The target was an HNH endonuclease, possibly a single domain of it.

Target sequence: MKTCKGCQRRLPASEFWKRESSTDGLQFRCKECQRPGYRDRHKAAERLRAAEYGRAWRTANATHVSDYRGRVRERNAAQARAYRYRVRVATHLQETEAVYTLWHSLNGSGERAEPIDPRAVVAHWEATGMANTCRNGCGNAWREIVHAVPLYEGGEHTPANLVPQCRKPNCSPAGLAVAATATNRPSTSTT

Starting minibinder sequence: MKKIKKRKVTSEEKKALKAIAKRAKRFGKDPKKEFINWLSKEINKSDGGGYNYDLLSTFEEALNE

The two are predicted to dock like this:
């Protein structure tokens, strides 16, 4: 019994042509696999299998490419949102720096603090859960950056003492000096 | 003993007052009142009432820009 390398069947030695150069003196493929027209008889099936494999490969890889591109698009959109948020923080922080500059000019007795990096403010708010909303827990979008402990009460000019605050007239948490200044134009964030 | 000349509003202070006024115009119903209230808390810690009047005048100018 010998296994035909063409059809994989175990066949008697009588089903193989002789081959002097082989170890067992027999051809690797049986007499049926060596008949004229073998390539034509199996070519259509091989083409069908190859076509099926190609379609499955293209379908599977097209799906994977689409999923990857979707993840890349979302990551890029998230990075753009983060950038715009940092720019918004930087813009409002300039106004808070101006308050500190004036306060220090009135009352300062030491070296003036360096301008605060907006990235440090964003990082602190993300770590403490204050991003995008008023520090008072009212749920409104913030409209300004203020010192949590006012400078005139000994508050420091550092990221840890900067908090986001809305300007809604009814925003009045316990522990803030109640100067809930009404705003005529409530604005939802457009970041 | 040496008398110190009356303090004047510096260009840095004017720049700060302009930035504060710009924010106040955006949000305040009465930005002059809000600034006076803030300044009254800081006045308790500083000398020079004339200088503080000059700060207020500079702030008012910035509000009208």
């Amino acid at each position: 019994m010998k296994t035909c390398k063409g059809c994989q069947r175990r066949l008697p030695a009588s089903e193989f042509w002789k081959r002097e150069s082989s170890t067992d003196g027999l051809q690797f493929r049986c007499k049926e696999c060596q008949r004229p027209g073998y390539r034509d008889r199996h070519k259509a099936a091989e083409r069908l299998r190859a076509a099926e494999y190609g379609r499955a490969w293209r379908t599977a890889n097209a799906t994977h490419v689409s999923d990857y591109r979707g993840r890349v698009r979302e990551r890029n959109a998230a990075q753009a949102r983060a950038y715009r948020y940092r720019v918004r923080v930087a813009t409002h922080l300039q106004e808070t720096e101006a308050v500190y500059t004036l306060w220090h000019s009135l009352n300062g007795s030491g070296e003036r603090a360096e301008p605060i990096d907006p990235r440090a403010v964003v990082a602190h708010w993300e770590a403490t859960g204050m991003a995008n909303t008023c520090r008072n827990g009212c749920g409104n979008a913030w409209r300004e950056i203020v010192h949590a402990v006012p400078l005139y009460e000994g508050g420091e000019h550092t990221p840890a003492n900067l908090v986001p605050q809305c300007r809604k007239p009814n925003c009045s948490p316990a522990g803030l000096a109640v100067a809930a200044t009404a705003t005529n134009r409530p604005s939802t964030s457009t970041t | 003993m040496k008398k110190i000349k009356k303090r004047k509003v510096t260009s840095e202070e004017k720049k700060a007052l302009k930035a504060i006024a710009k924010r106040a115009k955006r949000f305040g119903k009465d930005p002059k009142k809000e600034f006076i209230n803030w300044l009254s808390k800081e006045i308790n810690k500083s000398d020079g009432g004339g200088y503080n009047y000059d700060l207020l005048s500079t702030f008012e100018e910035a509000l009208n820009e």

All structures and binding changes described here were predicted computationally, not observed experimentally.

## Mutant 1: E13K/I20V/R26D/K41R

In the starting binder, the initial reference, E13 contacted target L102 and S105, I20 lay against target A98, V99 and L102, R26 formed a salt bridge with target E95, and K41 hydrogen-bonded to target Y152. Predicted affinity following E13K/I20V/R26D/K41R decreased sharply. No reliable binding arrangement emerged. An aspartate facing E95 could have turned attraction into repulsion, but the substitutions were not tested separately.

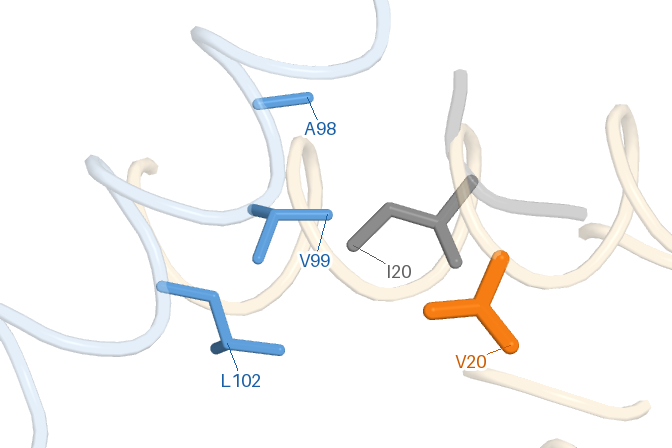
I20V overlaid on the earlier pose near target A98, V99 and L102, with the old side chain gray, the new one orange and target residues blue. The close-ups each come from a single predicted structure, whose polar contacts are dashed; the text counts only contacts that most of the models share.

## Mutant 2: E13H

Binder E13, in helix 1, rested against target L102 and S105 and hydrogen-bonded to the serine. The E13H complex was predicted to be far weaker than the reference. Its geometry was uncertain. A neutral, rigid ring may have been unable to reproduce the hydrogen bond of the flexible carboxylate.

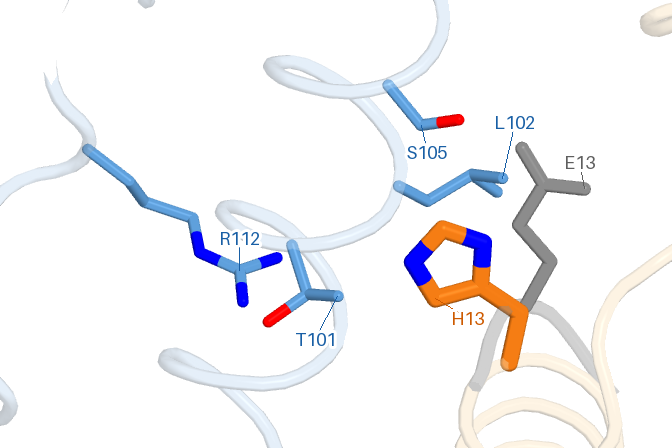
E13H overlaid on the earlier pose near target T101, L102, S105 and R112.

## Mutant 3: A16L

Binder A16, in helix 1, sat against target A98 and T101. Predicted affinity for A16L went down steeply. The model could not place the binder reliably, plausibly because the closely apposed helices left room for a methyl group but not for leucine.

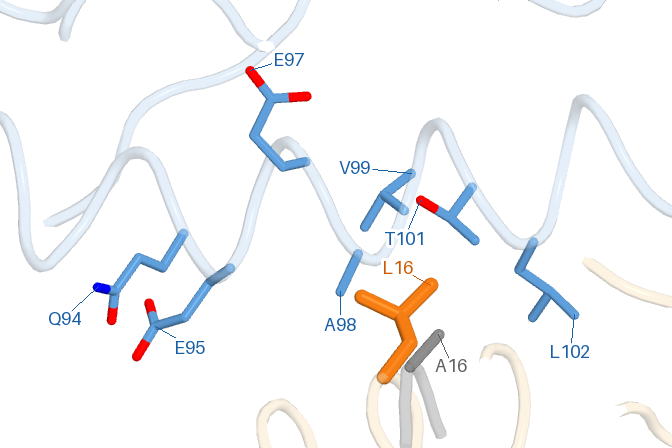
A16L overlaid on the earlier pose near target E95, A98, T101 and L102.

## Mutant 4: R23M

Binder R23, in helix 1, lay against target E95. Computed affinity following R23M decreased greatly. No dependable pose was obtained. Methionine retained a long side chain but lacked the positive charge, which probably mattered beside the acidic target residues E95 and E144.

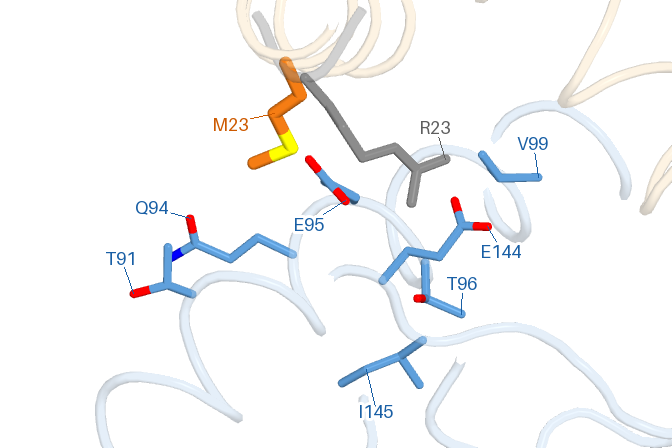
R23M near target E95, V99, E144 and I145.

## Mutant 5: R7N/E12S/F27G/K45R

Binder R7 hydrogen-bonded to target S105, and E12 contacted target T101 and paired with target R112. Binder F27 lay against target R143 and R167, and K45 against target N107 and Y152. The mutant was predicted to bind much less tightly than the reference. Its position on the target was unresolved. Losing a salt bridge and an aromatic ring could both have contributed, although no single cause was isolated.

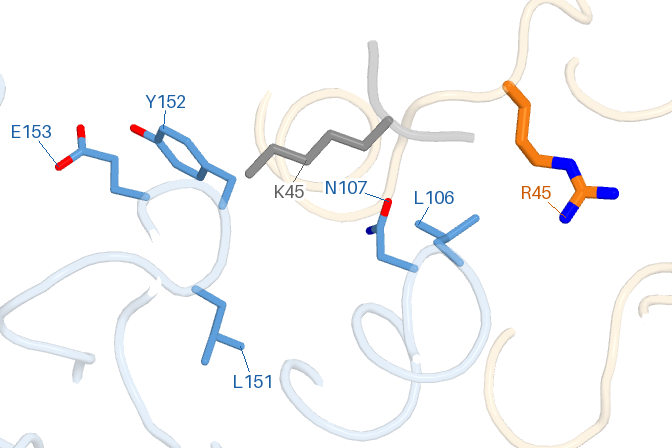
K45R overlaid on the earlier pose near target L106, N107 and Y152.

## Mutant 6: R7I/R26K/F27Y/E34L

Binder R7 hydrogen-bonded to target S105, F27 contacted target R143 and R167, and R26 and E34 formed salt bridges with target E95 and R167, respectively. Predicted affinity for this mutant fell markedly. No trustworthy complex was modelled. R26K and F27Y were conservative, whereas R7I and E34L removed charged, hydrogen-bonding groups, making the latter pair plausible but unproven causes.

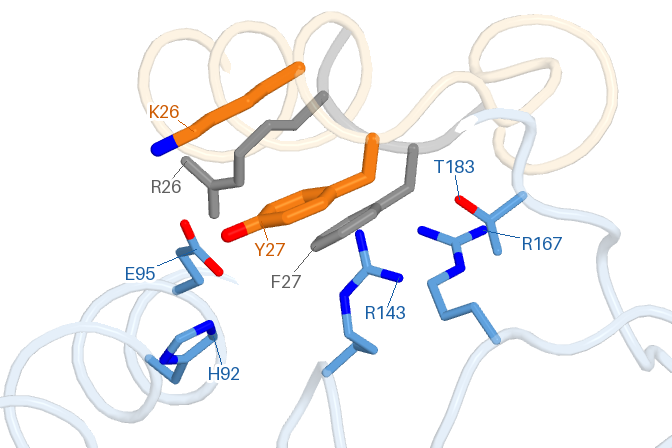
F27Y and R26K overlaid on the earlier pose near target H92, E95, R143 and R167.

## Mutant 7: L55I

Binder L55, in helix 3, only grazed target L102 and L106. Modelled affinity following L55I increased, and the mutant became the reference. I55 kept just a marginal contact with L102, so direct contacts did not explain the gain. The different branching may have adjusted packing within the binder.

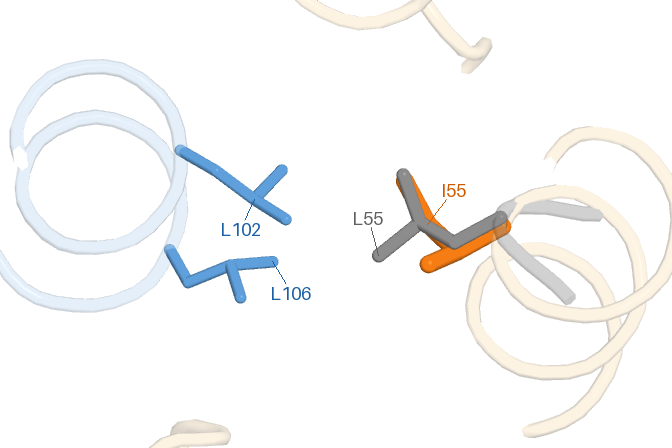
L55I near target L102 and L106.

## Mutant 8: A24L

Binder A24, in helix 1, had no persistent contact with the target. The A24L variant was predicted to bind more tightly than the reference, and the substitution was carried forward with L55I. L24 brushed target R167. So light a contact was an incomplete explanation, and leucine may also have supported neighbouring interface side chains.

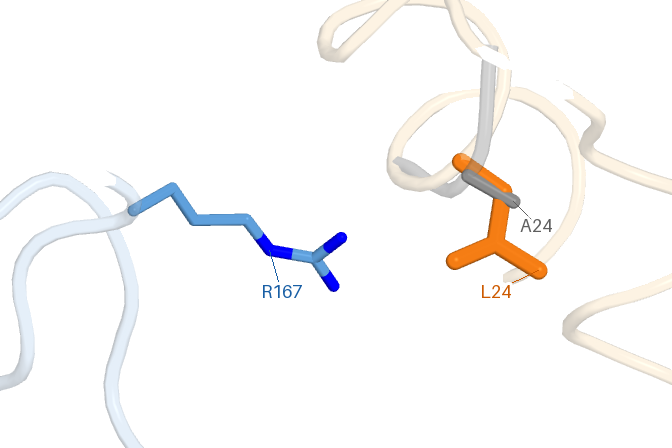
A24L near target R167.

## Mutant 9: A62F

Binder A62, near the end of helix 3, did not engage the target. Predicted affinity for A62F stayed about the same, and the substitution was not retained. F62 also remained clear of the target, presumably leaving its added hydrophobic surface without a partner.

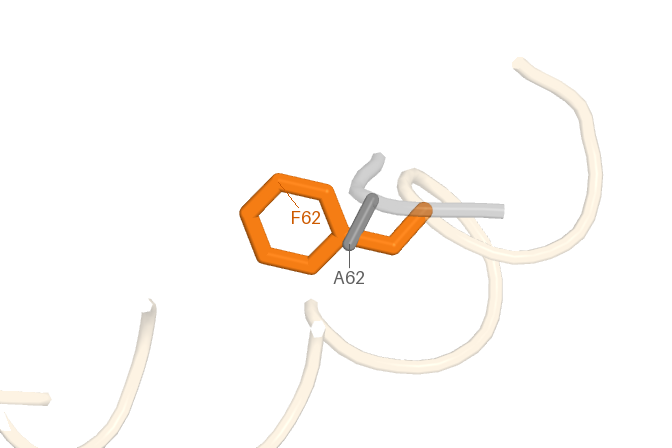
A62F, with no target residue close enough to be drawn.

## Mutant 10: R7Y

Binder R7, in the N-terminal loop, hydrogen-bonded to the backbone of target S105. Computed affinity following R7Y decreased substantially. Y7 made no lasting target contact, and binder A16 and Y51 lost their packing against target T101 and L106. New contacts from binder E42, K45 and S46 to target W103, Y152 and N107, respectively, evidently did not compensate. Arginine's reach and hydrogen-bond donors may have helped seat this end of the binder.

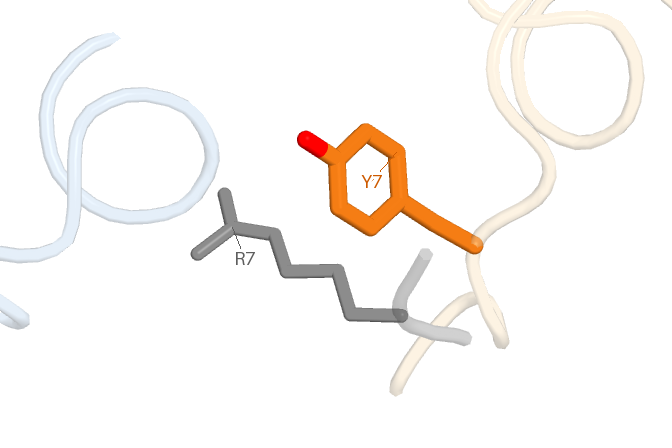
R7Y with the old binder overlaid on the new pose and no target residue close enough to be drawn.

## Mutant 11: F27D

Binder F27, in helix 1, lay against target R143, E144 and R167. The F27D complex was predicted to be far weaker than the reference. No well-defined pose remained. Although aspartate might seem suited to two arginines, it removed the broad ring surface and placed a negative charge near E144, either of which could have been costly.

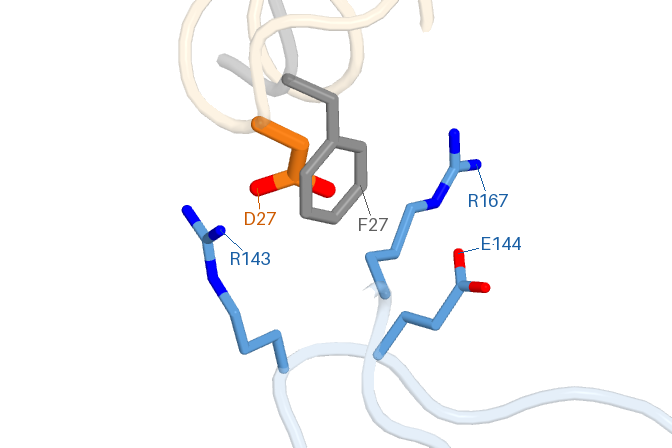
F27D overlaid on the earlier pose near target R143, E144 and R167.

## Mutant 12: I4F/R23K/W38F/E42A

Binder I4 made no regular target contact. Binder R23 touched target E95 and formed a salt bridge with target E144, but lay near the like-charged target R167. In helix 2, W38 covered target V99, L102 and L106, while E42 contacted target W103 and Y152 and hydrogen-bonded to W103 and, through its backbone, to target N107. Predicted affinity for the mutant went up, and all four substitutions entered the reference.

F4 remained off the interface. K23 kept the E144 salt bridge without the close approach to R167, and binder R26 gained a hydrogen bond to the target R143 backbone. F38 lay against V99, L102 and W103, and A42 against L106, with the bond to N107 preserved. Reduced repulsion and a closer fit of helix 2 were both plausible, but could not be separated.

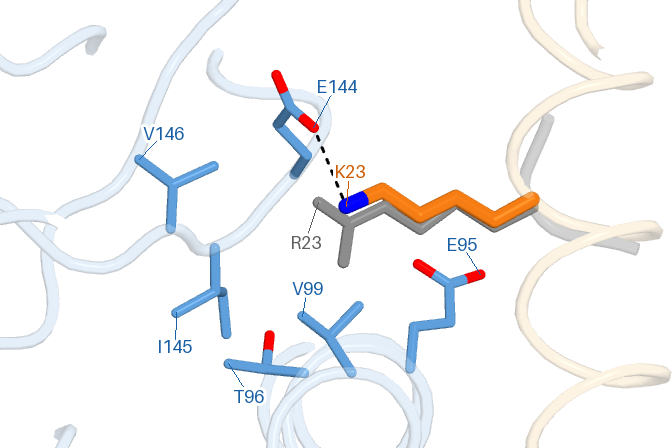
R23K near target E95, V99, E144 and I145.

## Mutant 13: A42V

Binder A42 touched target L106 and hydrogen-bonded through its backbone to target N107. Modelled affinity following A42V was essentially maintained, and the reference was unchanged. V42 kept the backbone bond and contacted target W103 and Y152 instead of L106, while binder F38 lost contact with target L102 and W103. The gains and losses appeared to cancel.

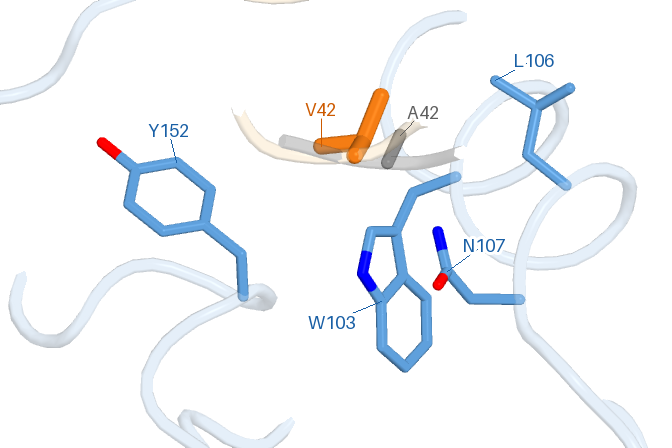
A42V near target W103, L106, N107 and Y152.

## Mutant 14: F27W/L39F/A42S/Y51L

Binder F27 contacted target R143, E144 and R167. Binder A42 and Y51 rested on target L106, which L39 only skimmed. The mutant was predicted to bind about as tightly as the reference and was not carried forward.

The binder shifted on the target. W27 still met both arginines and F39 reached target V99, L102 and W103, whereas S42 and L51 made only faint contacts. Elsewhere, binder F38 and I43 gained contact with target Y152, but R7 and R26 lost their hydrogen bonds to the target backbone. New packing may have offset these losses, suggesting that the R7 bond was not indispensable in every pose.

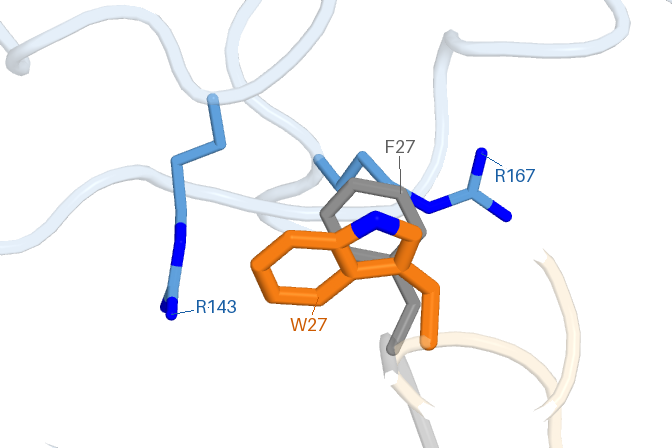
F27W near target R143 and R167, with the old binder overlaid on the new pose.

## Mutant 15: F35L

Binder F35, in helix 2, lay against target L102. Predicted affinity for F35L dropped sharply. L35 scarcely reached L102, suggesting that hydrophobicity alone was insufficient and that the larger ring was needed to fill this space.

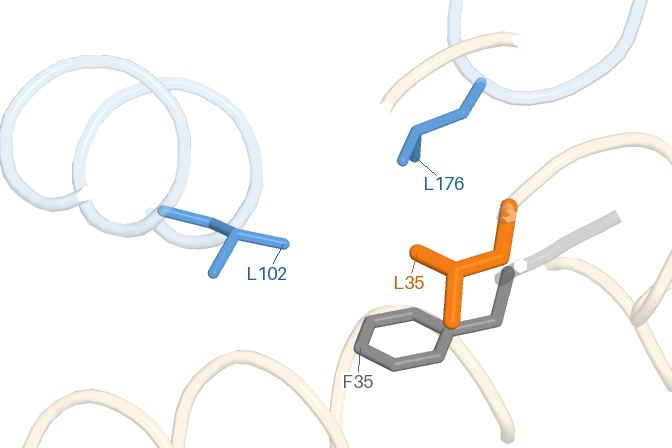
F35L near target L102 and L176.

## Mutant 16: I43T

Binder I43, in the loop after helix 2, lightly touched target L106 and N107. Computed affinity following I43T was roughly maintained, and the substitution was not kept. T43 settled against L106 while binder A42 lost that contact, apparently an even exchange.

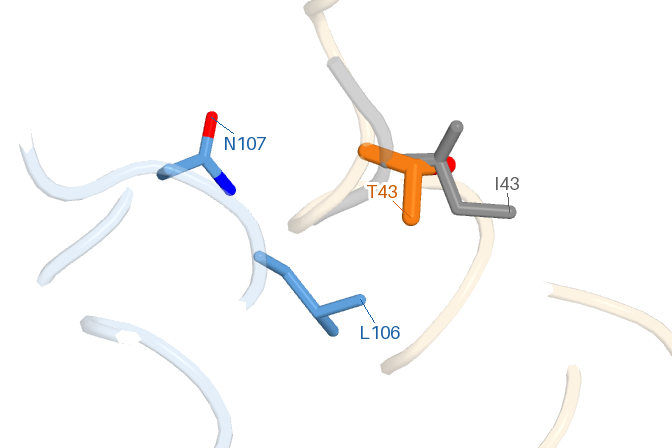
I43T near target L106 and N107, with the old binder overlaid on the new pose.

## Final design and target preferences

The best design was mutant 12, which carried I4F/R23K/A24L/W38F/E42A/L55I relative to the start. It was predicted to bind far more tightly than the starting binder, with a confidently modelled interface.

Final sequence: MKKFKKRKVTSEEKKALKAIAKKLKRFGKDPKKEFINFLSKAINKSDGGGYNYDILSTFEEALNE

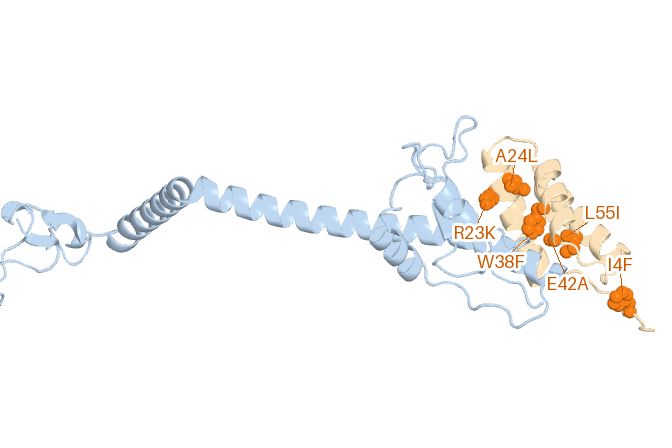
The final complex, with the target pale blue, the binder pale orange and side chains differing from the start shown as orange spheres.

The predictions favored close hydrophobic coverage of target A98, V99, L102, W103 and L106, supplied by binder L17, I20, F35, F38, A42 and Y51. Side-chain size appeared important: alanine suited position 16 and phenylalanine position 35. Position 42 also accepted valine, and position 43 threonine. Isoleucine at 55 and leucine at 24 improved predicted affinity despite minimal target contact.

Around this patch, the predictions favored a positive residue at binder position 23 facing target E95 and E144, and an aromatic ring at 27 against target R143 and R167. Binder R7 and E13 were preferred for hydrogen bonding to target S105. The salt bridges from binder E12, R26 and E34 to target R112, E95 and R167, and the hydrogen bond from binder K41 to target Y152, persisted but were never tested individually. The predictions argued against added bulk at 16, loss of charge at 23, an acid at 27, a smaller side chain at 35, and the ring substitutions R7Y and E13H.